Student: The target is the protease core of human calpain-13, with this sequence: TFKDETFPAADSSIGQKLLQEKRLSNVIWKRPQDLPGGPPHFILDDISRFDIQQGGAADCWFLAALGSLTQNPQYRQKILMVQSFSHQYAGIFRFRFWQCGQWVEVVIDDRLPVQGDKCLFVRPRHQNQEFWPCLLEKAYAKLLGSYSDLHYGFLEDALVDLTGGVITNIHLHSSPVDLVKAVKTATKAGSLITCATPSGPTDTAQAMENGLVSLHAYTVTGAEQIQYRRGWEEIISLWNPWGWGEAEWRGRWSDGSQEWEETCDPRKSQLHKKREDGEFWMSCQDFQQKFIAMFICSEI

The binder is a nanobody, which starts as: QVQLVESGGGLVQPGGSLRLSCAASGFTTSTFRSYTLGWFRQAPGQGLEAVAAITSSGGRTYYADSVKGRFTISRDNSKNTLYLQMNSLRAEDTAVYYCAAHPGFGSYYTELYDYWGQGTLVTVSS

Here is the predicted structure of the unmutated complex.
Amino acid sequence: TFKDETFPAADSSIGQKLLQEKRLSNVIWKRPQDLPGGPPHFILDDISRFDIQQGGAADCWFLAALGSLTQNPQYRQKILMVQSFSHQYAGIFRFRFWQCGQWVEVVIDDRLPVQGDKCLFVRPRHQNQEFWPCLLEKAYAKLLGSYSDLHYGFLEDALVDLTGGVITNIHLHSSPVDLVKAVKTATKAGSLITCATPSGPTDTAQAMENGLVSLHAYTVTGAEQIQYRRGWEEIISLWNPWGWGEAEWRGRWSDGSQEWEETCDPRKSQLHKKREDGEFWMSCQDFQQKFIAMFICSEI
Amino acid sequence: QVQLVESGGGLVQPGGSLRLSCAASGFTTSTFRSYTLGWFRQAPGQGLEAVAAITSSGGRTYYADSVKGRFTISRDNSKNTLYLQMNSLRAEDTAVYYCAAHPGFGSYYTELYDYWGQGTLVTVSS
């Protein structure tokens, strides 16, 4: 099976910053076939943002952009291509990224850094069965130089590297914006939409009492005007790349909140799904108060 | 509350070098390390241009195409100071240079920066 000499299964591919900060020792690299959980798949079922679960790198900026990308079939096909662990398998996987005005192919082997039986970075879904997100993260790490180079990137770079598009940025505290119109227009056009919370009391992302994470990037997944009591409210949906089982917003329009029980909007069951998958709704008013920036990446 | 003060500007001949510094203070509920920092410039009659930006902890940098290979951004989180080393200066680098801070996750767009210094003039002229 293929062994990549330019991005080897060694500490140099992780990078010294993460090795030192995380005090990593005895890191082993394994191919997905050597992990517990049964036969590996590149894609199991359909591609969705819920296949992504952030691991030990602070790469929410990339994963939030990727979460948005999964809703665009053209970019999904361009980035992921058709690959498998069975047909013509040789331990080689390839991905495309936009670099300097053109699509560039990045080739990797499928050896992933693990500690025990657990992937150190993005983790595979379905009990070690689905690996496209782990392999894509590795390819992006190779493009940037190492897994350490994924730490604390620019939101704009991830969006452009996945699409070749142009960025519109919105400062949520200083710009008037019709959020529902902006999100619906961008979604209809196939644009990627991400947003970020401001810095908190520490220099790392931290879950807060309200269920949001400070210094963190989210995918914007939708916005609606919804019937509520004798009027209308504007709500926005977000996805946290920390993924399944992670804390979610606990305020108005959150999962299980009174607002969802009281609304008579006929779309209620379509919009509100009580799952701990990292996706949630909040009011647009709360969104503008709690988040600092939103990014829309559009085709030229 | 957050304050930024630039220093190190001046007159220099083409091909010369300057090092700009930006001292930051006034952090109450956050830390300098968590801010994205940038240098921006404005030549006479022109809009603001992003020159360089650096993420928290100094992990990644951005440079405008016009300065790549000549300018280096860096930060010293122990001293709450941002730097811009400018080498191989050209007449078109003449501008007022501003230090700026964004209290959020990485960005290099001017519209997202909340805190700005008053600027330091760099003149490149023979």

Where does it sit?

Tutor: It covers a hydrophobic pocket lined by target C60, W61, Y152, L155 and L215. Around that lie the target's F154, the acidic E156 and D157, a strand carrying N169 and H171, and a loop from S199 to D203. Numbering runs sequentially along each chain, without an antibody scheme. All structures and outcomes here are computed, and none has been checked by experiment.

Student: The first trial gives the binder T29L, S56W, R60K, H102E and D114N. What happens?

Tutor: Predicted affinity falls sharply. Beforehand, binder R60 forms a salt bridge with target D157, H102 rests against target I292, and D114 hydrogen-bonds to target H171. The mutant cannot be placed reliably, so no new contacts reveal which mutation is responsible.

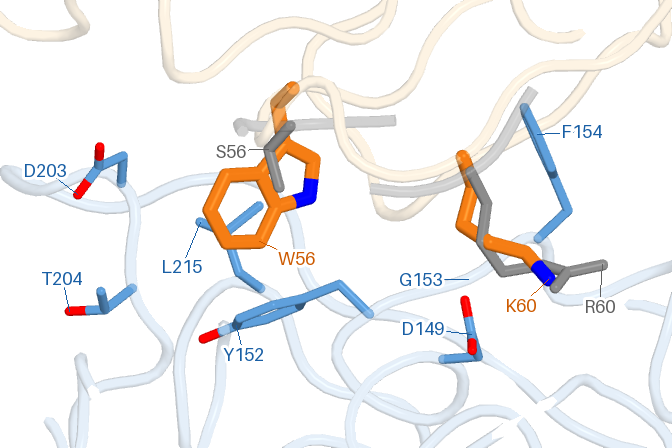
R60K and S56W near target Y152, F154 and D203, with old side chains gray, new ones orange and target residues blue. Throughout, dashed lines are the polar contacts of just the one model drawn; the text counts only contacts that most of the models share.

Student: Back on the starting design, what about T31R with F105Y?

Tutor: Predicted affinity holds level. The tyrosine keeps phenylalanine's pocket contacts, reaches target H216 and hydrogen-bonds to the backbone of target A58. The arginine, however, gives up threonine's contacts with target T202 and D203, so gains and losses may cancel.

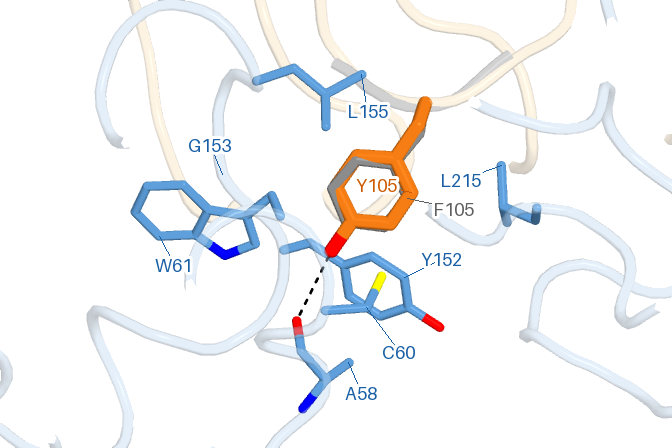
F105Y among target A58, C60, W61 and Y152.

Student: And F105Y with G59D?

Tutor: Predicted affinity falls. The aspartate forms a salt bridge with target K17, which glycine only grazes, but the tyrosine makes no bond to target A58 here. Binder T55 also loses its hold on target Y152 and G153, and such losses may outweigh the new charge pair.

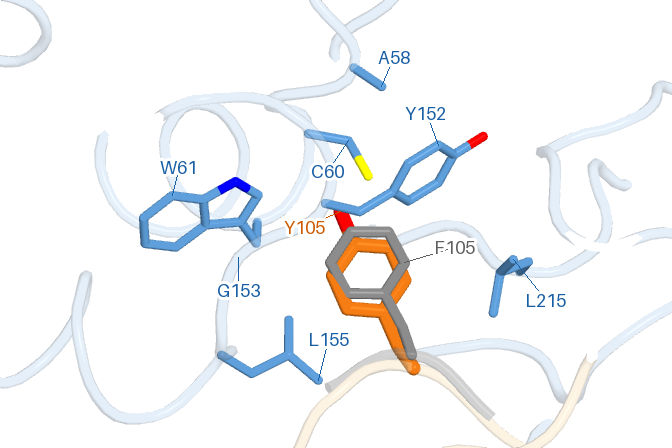
F105Y with target W61, L155 and L215.

Student: Next come S30Y, S56N, F105Y, S107T and L112M together.

Tutor: Predicted affinity rises, making this the running best. Binder Y30 lies against target S199 and G200 and bonds to the S199 backbone, where serine hardly reaches the loop. Binder Y105 bonds to target A58, T107 preserves the hydroxyl's bond to target E156, and the flexible M112 adds target I170 to leucine's contacts. Fuller packing plausibly helps, though no single mutation can claim the gain.

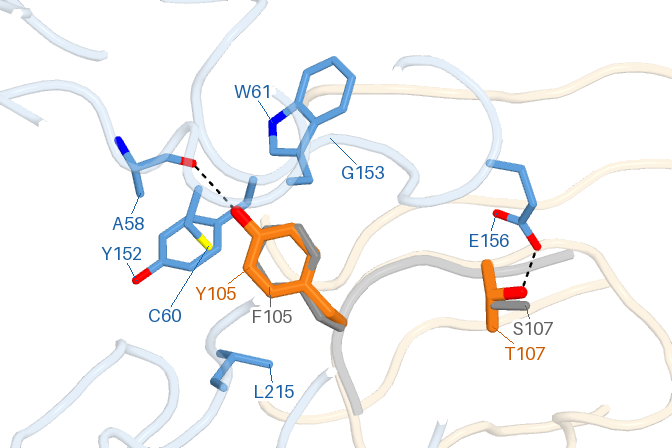
F105Y and S107T near target A58, W61 and E156.

Student: With those carried forward, what does S57Q do?

Tutor: It leaves predicted affinity about the same. Serine's hydrogen bond to target K17 gives way to glutamine's contact with target Y152 and a bond to the target D203 backbone, apparently an even trade.

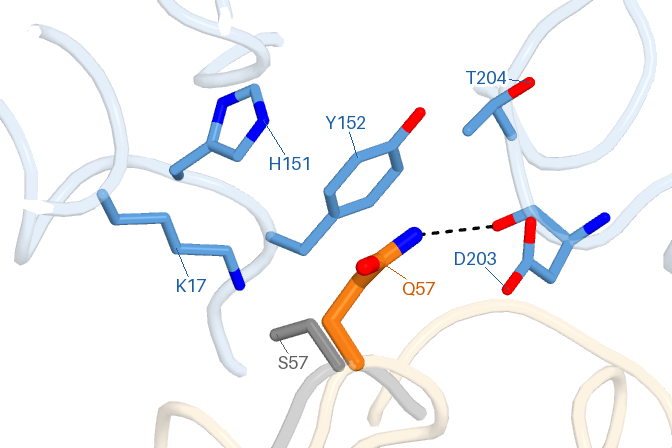
S57Q beside target K17, Y152 and D203.

Student: How about G106A and E111D?

Tutor: Again, predicted affinity hardly moves. Alanine keeps glycine's backbone bond to target L155 and adds contact with target F154, while aspartate bonds to target N169, which glutamate only brushes. Binder Y30, R33 and R60 each lose a contact, perhaps offsetting this.

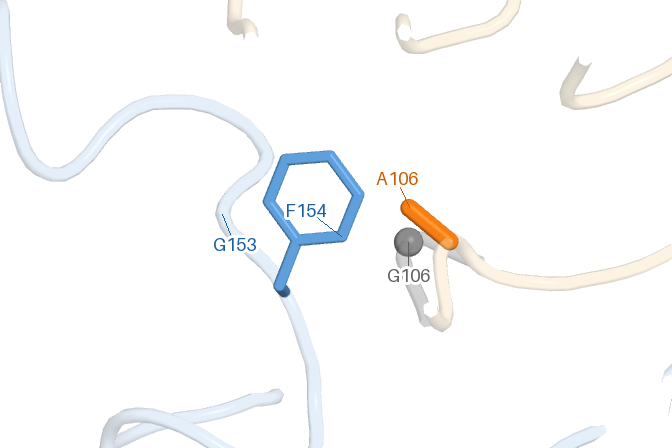
G106A next to target G153 and F154.

Student: Suppose E111D comes with L37M and N56R instead.

Tutor: Then predicted affinity falls. The arginine makes a salt bridge with target D203, which asparagine merely approaches, and binder position 37 stays off the interface. Binder D111 makes no bond this time, and G104 loses its backbone bond to target S199. The long arginine or the methionine might unsettle the loops, but the contacts leave the cause open.

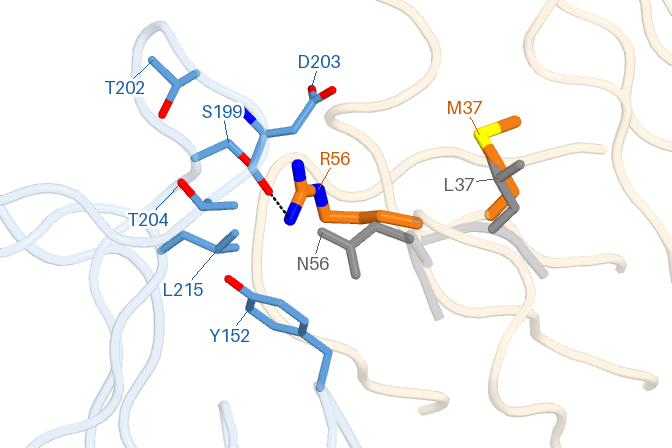
N56R and L37M, shown with target S199, D203 and L215.

Student: And E111D with T29S and T31P?

Tutor: Predicted affinity rises slightly, and all three join the running best. Proline settles against target P201, where threonine has no lasting contact, and binder D111 bonds to target N169. Binder S29 makes no stable contact, and R33 loses a salt bridge with target D203. Proline's rigid ring may also steady the nanobody's first binding loop, CDR1.

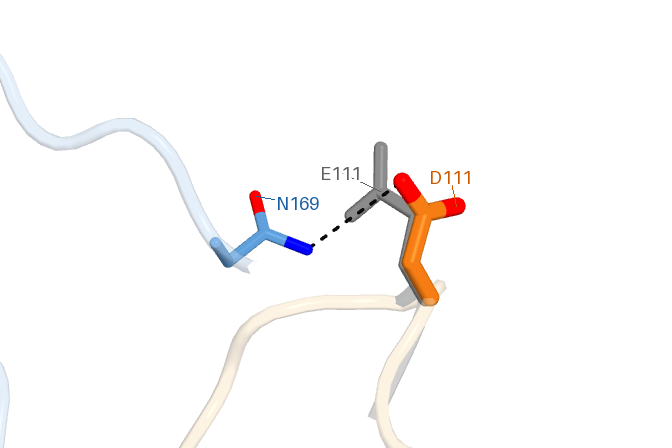
E111D beside target N169.

Student: What follows from S34T, G38A and N56H?

Tutor: No real change in predicted affinity. Threonine keeps serine's backbone bond to target S199 and adds contacts along that loop, histidine adds packing against target Y152 and L215, and alanine stays clear of the target. Binder Y109 loses a backbone bond to target E156, which may balance the additions.

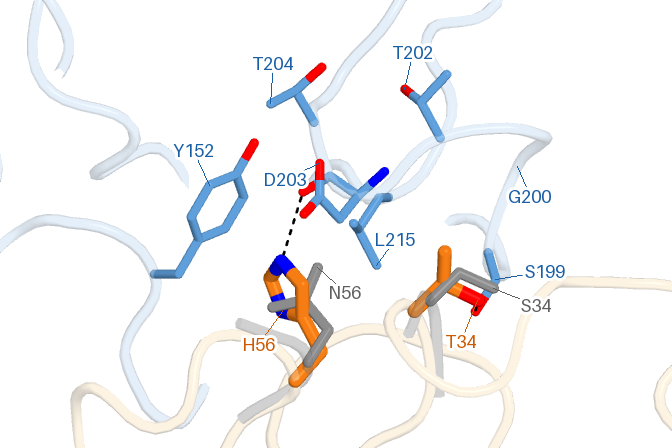
S34T and N56H near target Y152, S199 and D203.

Student: What if S29T and P31T restore both threonines?

Tutor: Predicted affinity falls a little. Binder T29 now touches target P201, but T31 loses proline's packing there. Since binder D111 remains, this suggests that the earlier gain owes something to the CDR1 pair.

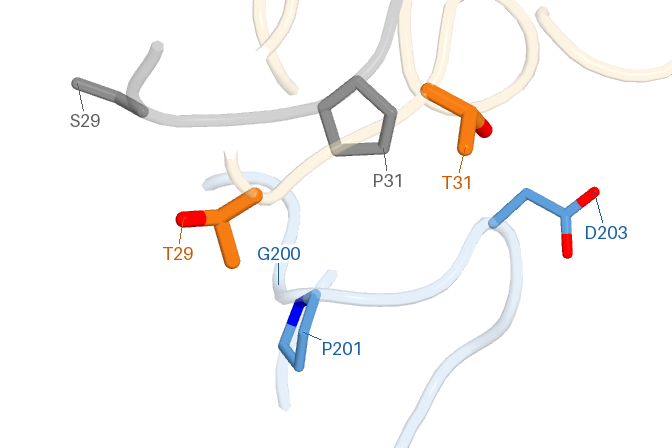
P31T and S29T by target G200, P201 and D203.

Student: Keeping the proline, the next trial combines S29T, N56H and Y105W.

Tutor: Predicted affinity stays level. Tryptophan fills much the same pocket as tyrosine, bonding to the backbone of target G153 instead of A58. Histidine again meets target Y152 and L215, while threonine finds no partner. The pocket seems to accept a larger ring, with no evident benefit.

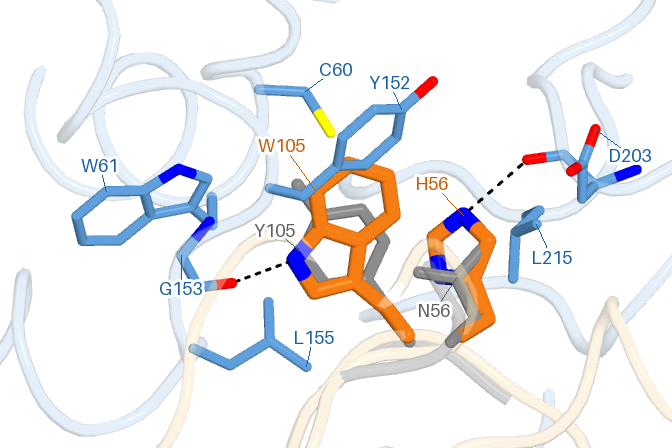
Y105W and N56H with target W61, G153 and D203.

Student: What about S29T with G58H?

Tutor: There is a slight rise in predicted affinity, and this becomes the running best. Where glycine has no stable contact, histidine hydrogen-bonds to target E21 and D203, and its backbone bonds to target K17. A ring that can donate hydrogen bonds suits those acidic neighbours. Binder T29 stays out of contact, so histidine is the likelier contributor, although the trial does not isolate it.

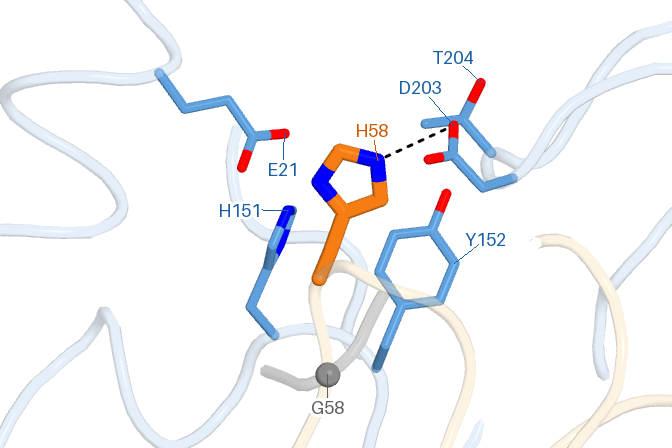
G58H near target E21 and D203, with the old binder laid onto the new pose.

Student: From there, what does H58Y do?

Tutor: Predicted affinity is essentially unchanged. Tyrosine retains the bonds to target K17 and E21, and exchanges target D203 for packing against H151, Y152 and T204. Either polar ring appears to serve, and histidine stays.

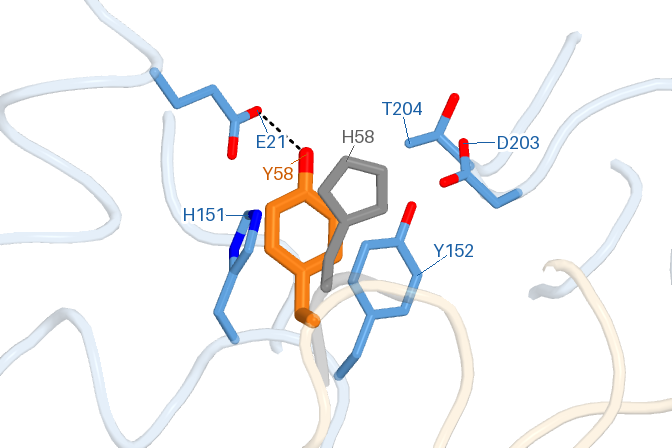
H58Y among target E21, H151, Y152 and T204.

Student: And G104N alone?

Tutor: Predicted affinity falls steeply. The glycine bonds through its backbone to target S199, right beside the binder's pocket-filling Y105. With asparagine, no trustworthy arrangement of the complex emerges. Probably this stretch of CDR3 lacks room for the side chain or needs glycine's backbone freedom.

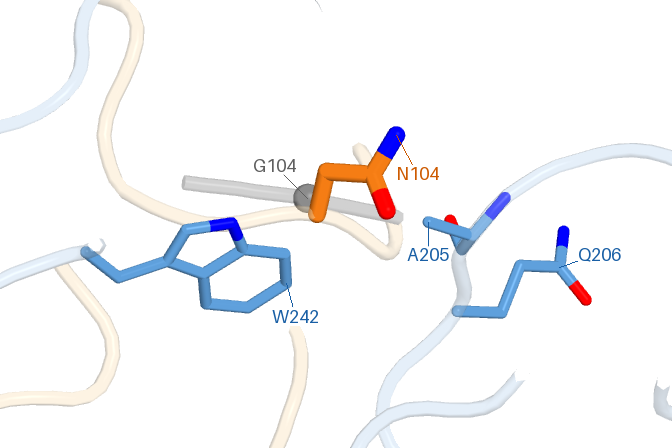
G104N with target A205, Q206 and W242, the old binder overlaid on the new pose.

Student: What does N56H do by itself?

Tutor: Predicted affinity remains about where it is. Histidine keeps contact with target Y152 and gains L215, but surrenders asparagine's bond to the target D203 backbone. Packing seems to compensate for the lost bond, and the running best stands.

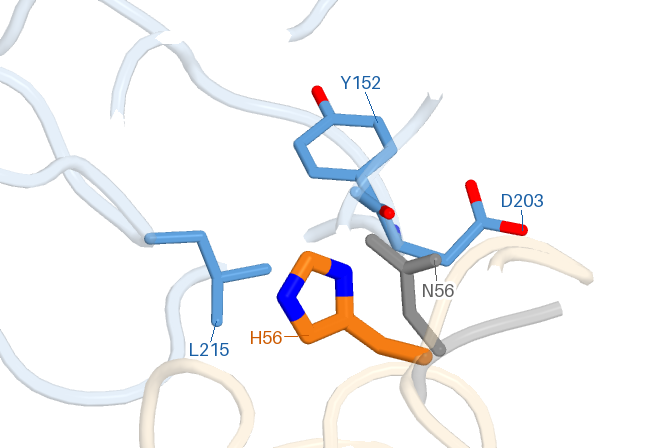
N56H beside target Y152, D203 and L215.

Student: Which design is best overall?

Tutor: The one from the S29T and G58H trial, whose predicted affinity is far above the start's, with a confidently modelled interface. It carries S30Y, T31P, S56N, G58H, F105Y, S107T, E111D and L112M: QVQLVESGGGLVQPGGSLRLSCAASGFTTYPFRSYTLGWFRQAPGQGLEAVAAITNSHGRTYYADSVKGRFTISRDNSKNTLYLQMNSLRAEDTAVYYCAAHPGYGTYYTDMYDYWGQGTLVTVSS

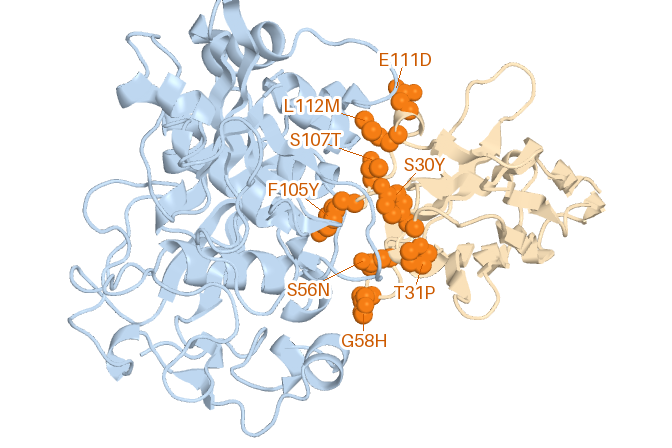
The final complex, with the target pale blue, the binder pale orange and side chains that differ from the start as orange spheres.

Student: So what does this target want from a binder?

Tutor: The predictions favor an aromatic ring at binder position 105, in the pocket around target W61. Tyrosine is retained, though neither phenylalanine nor tryptophan is shown to be inferior. Around it, binder P103 and G104 make backbone bonds to target S199, and G106 makes one to target L155. Binder T107 and Y108 offer hydrogen bonds to target E156 and D157, while the hydrophobic M112 and polar D114 meet the strand carrying target H171.

At the rim, they favor binder Y30 and P31 against target S199 to P201, and a polar ring at position 58 near target E21, although these gains come in combinations. Binder position 56 accepts asparagine or histidine. They argue against replacing G104, at least with asparagine, and for caution in changing binder R60, H102 and D114 together. A new salt bridge is no guarantee either, since the designs carrying G59D or N56R each form one and still fall in predicted affinity.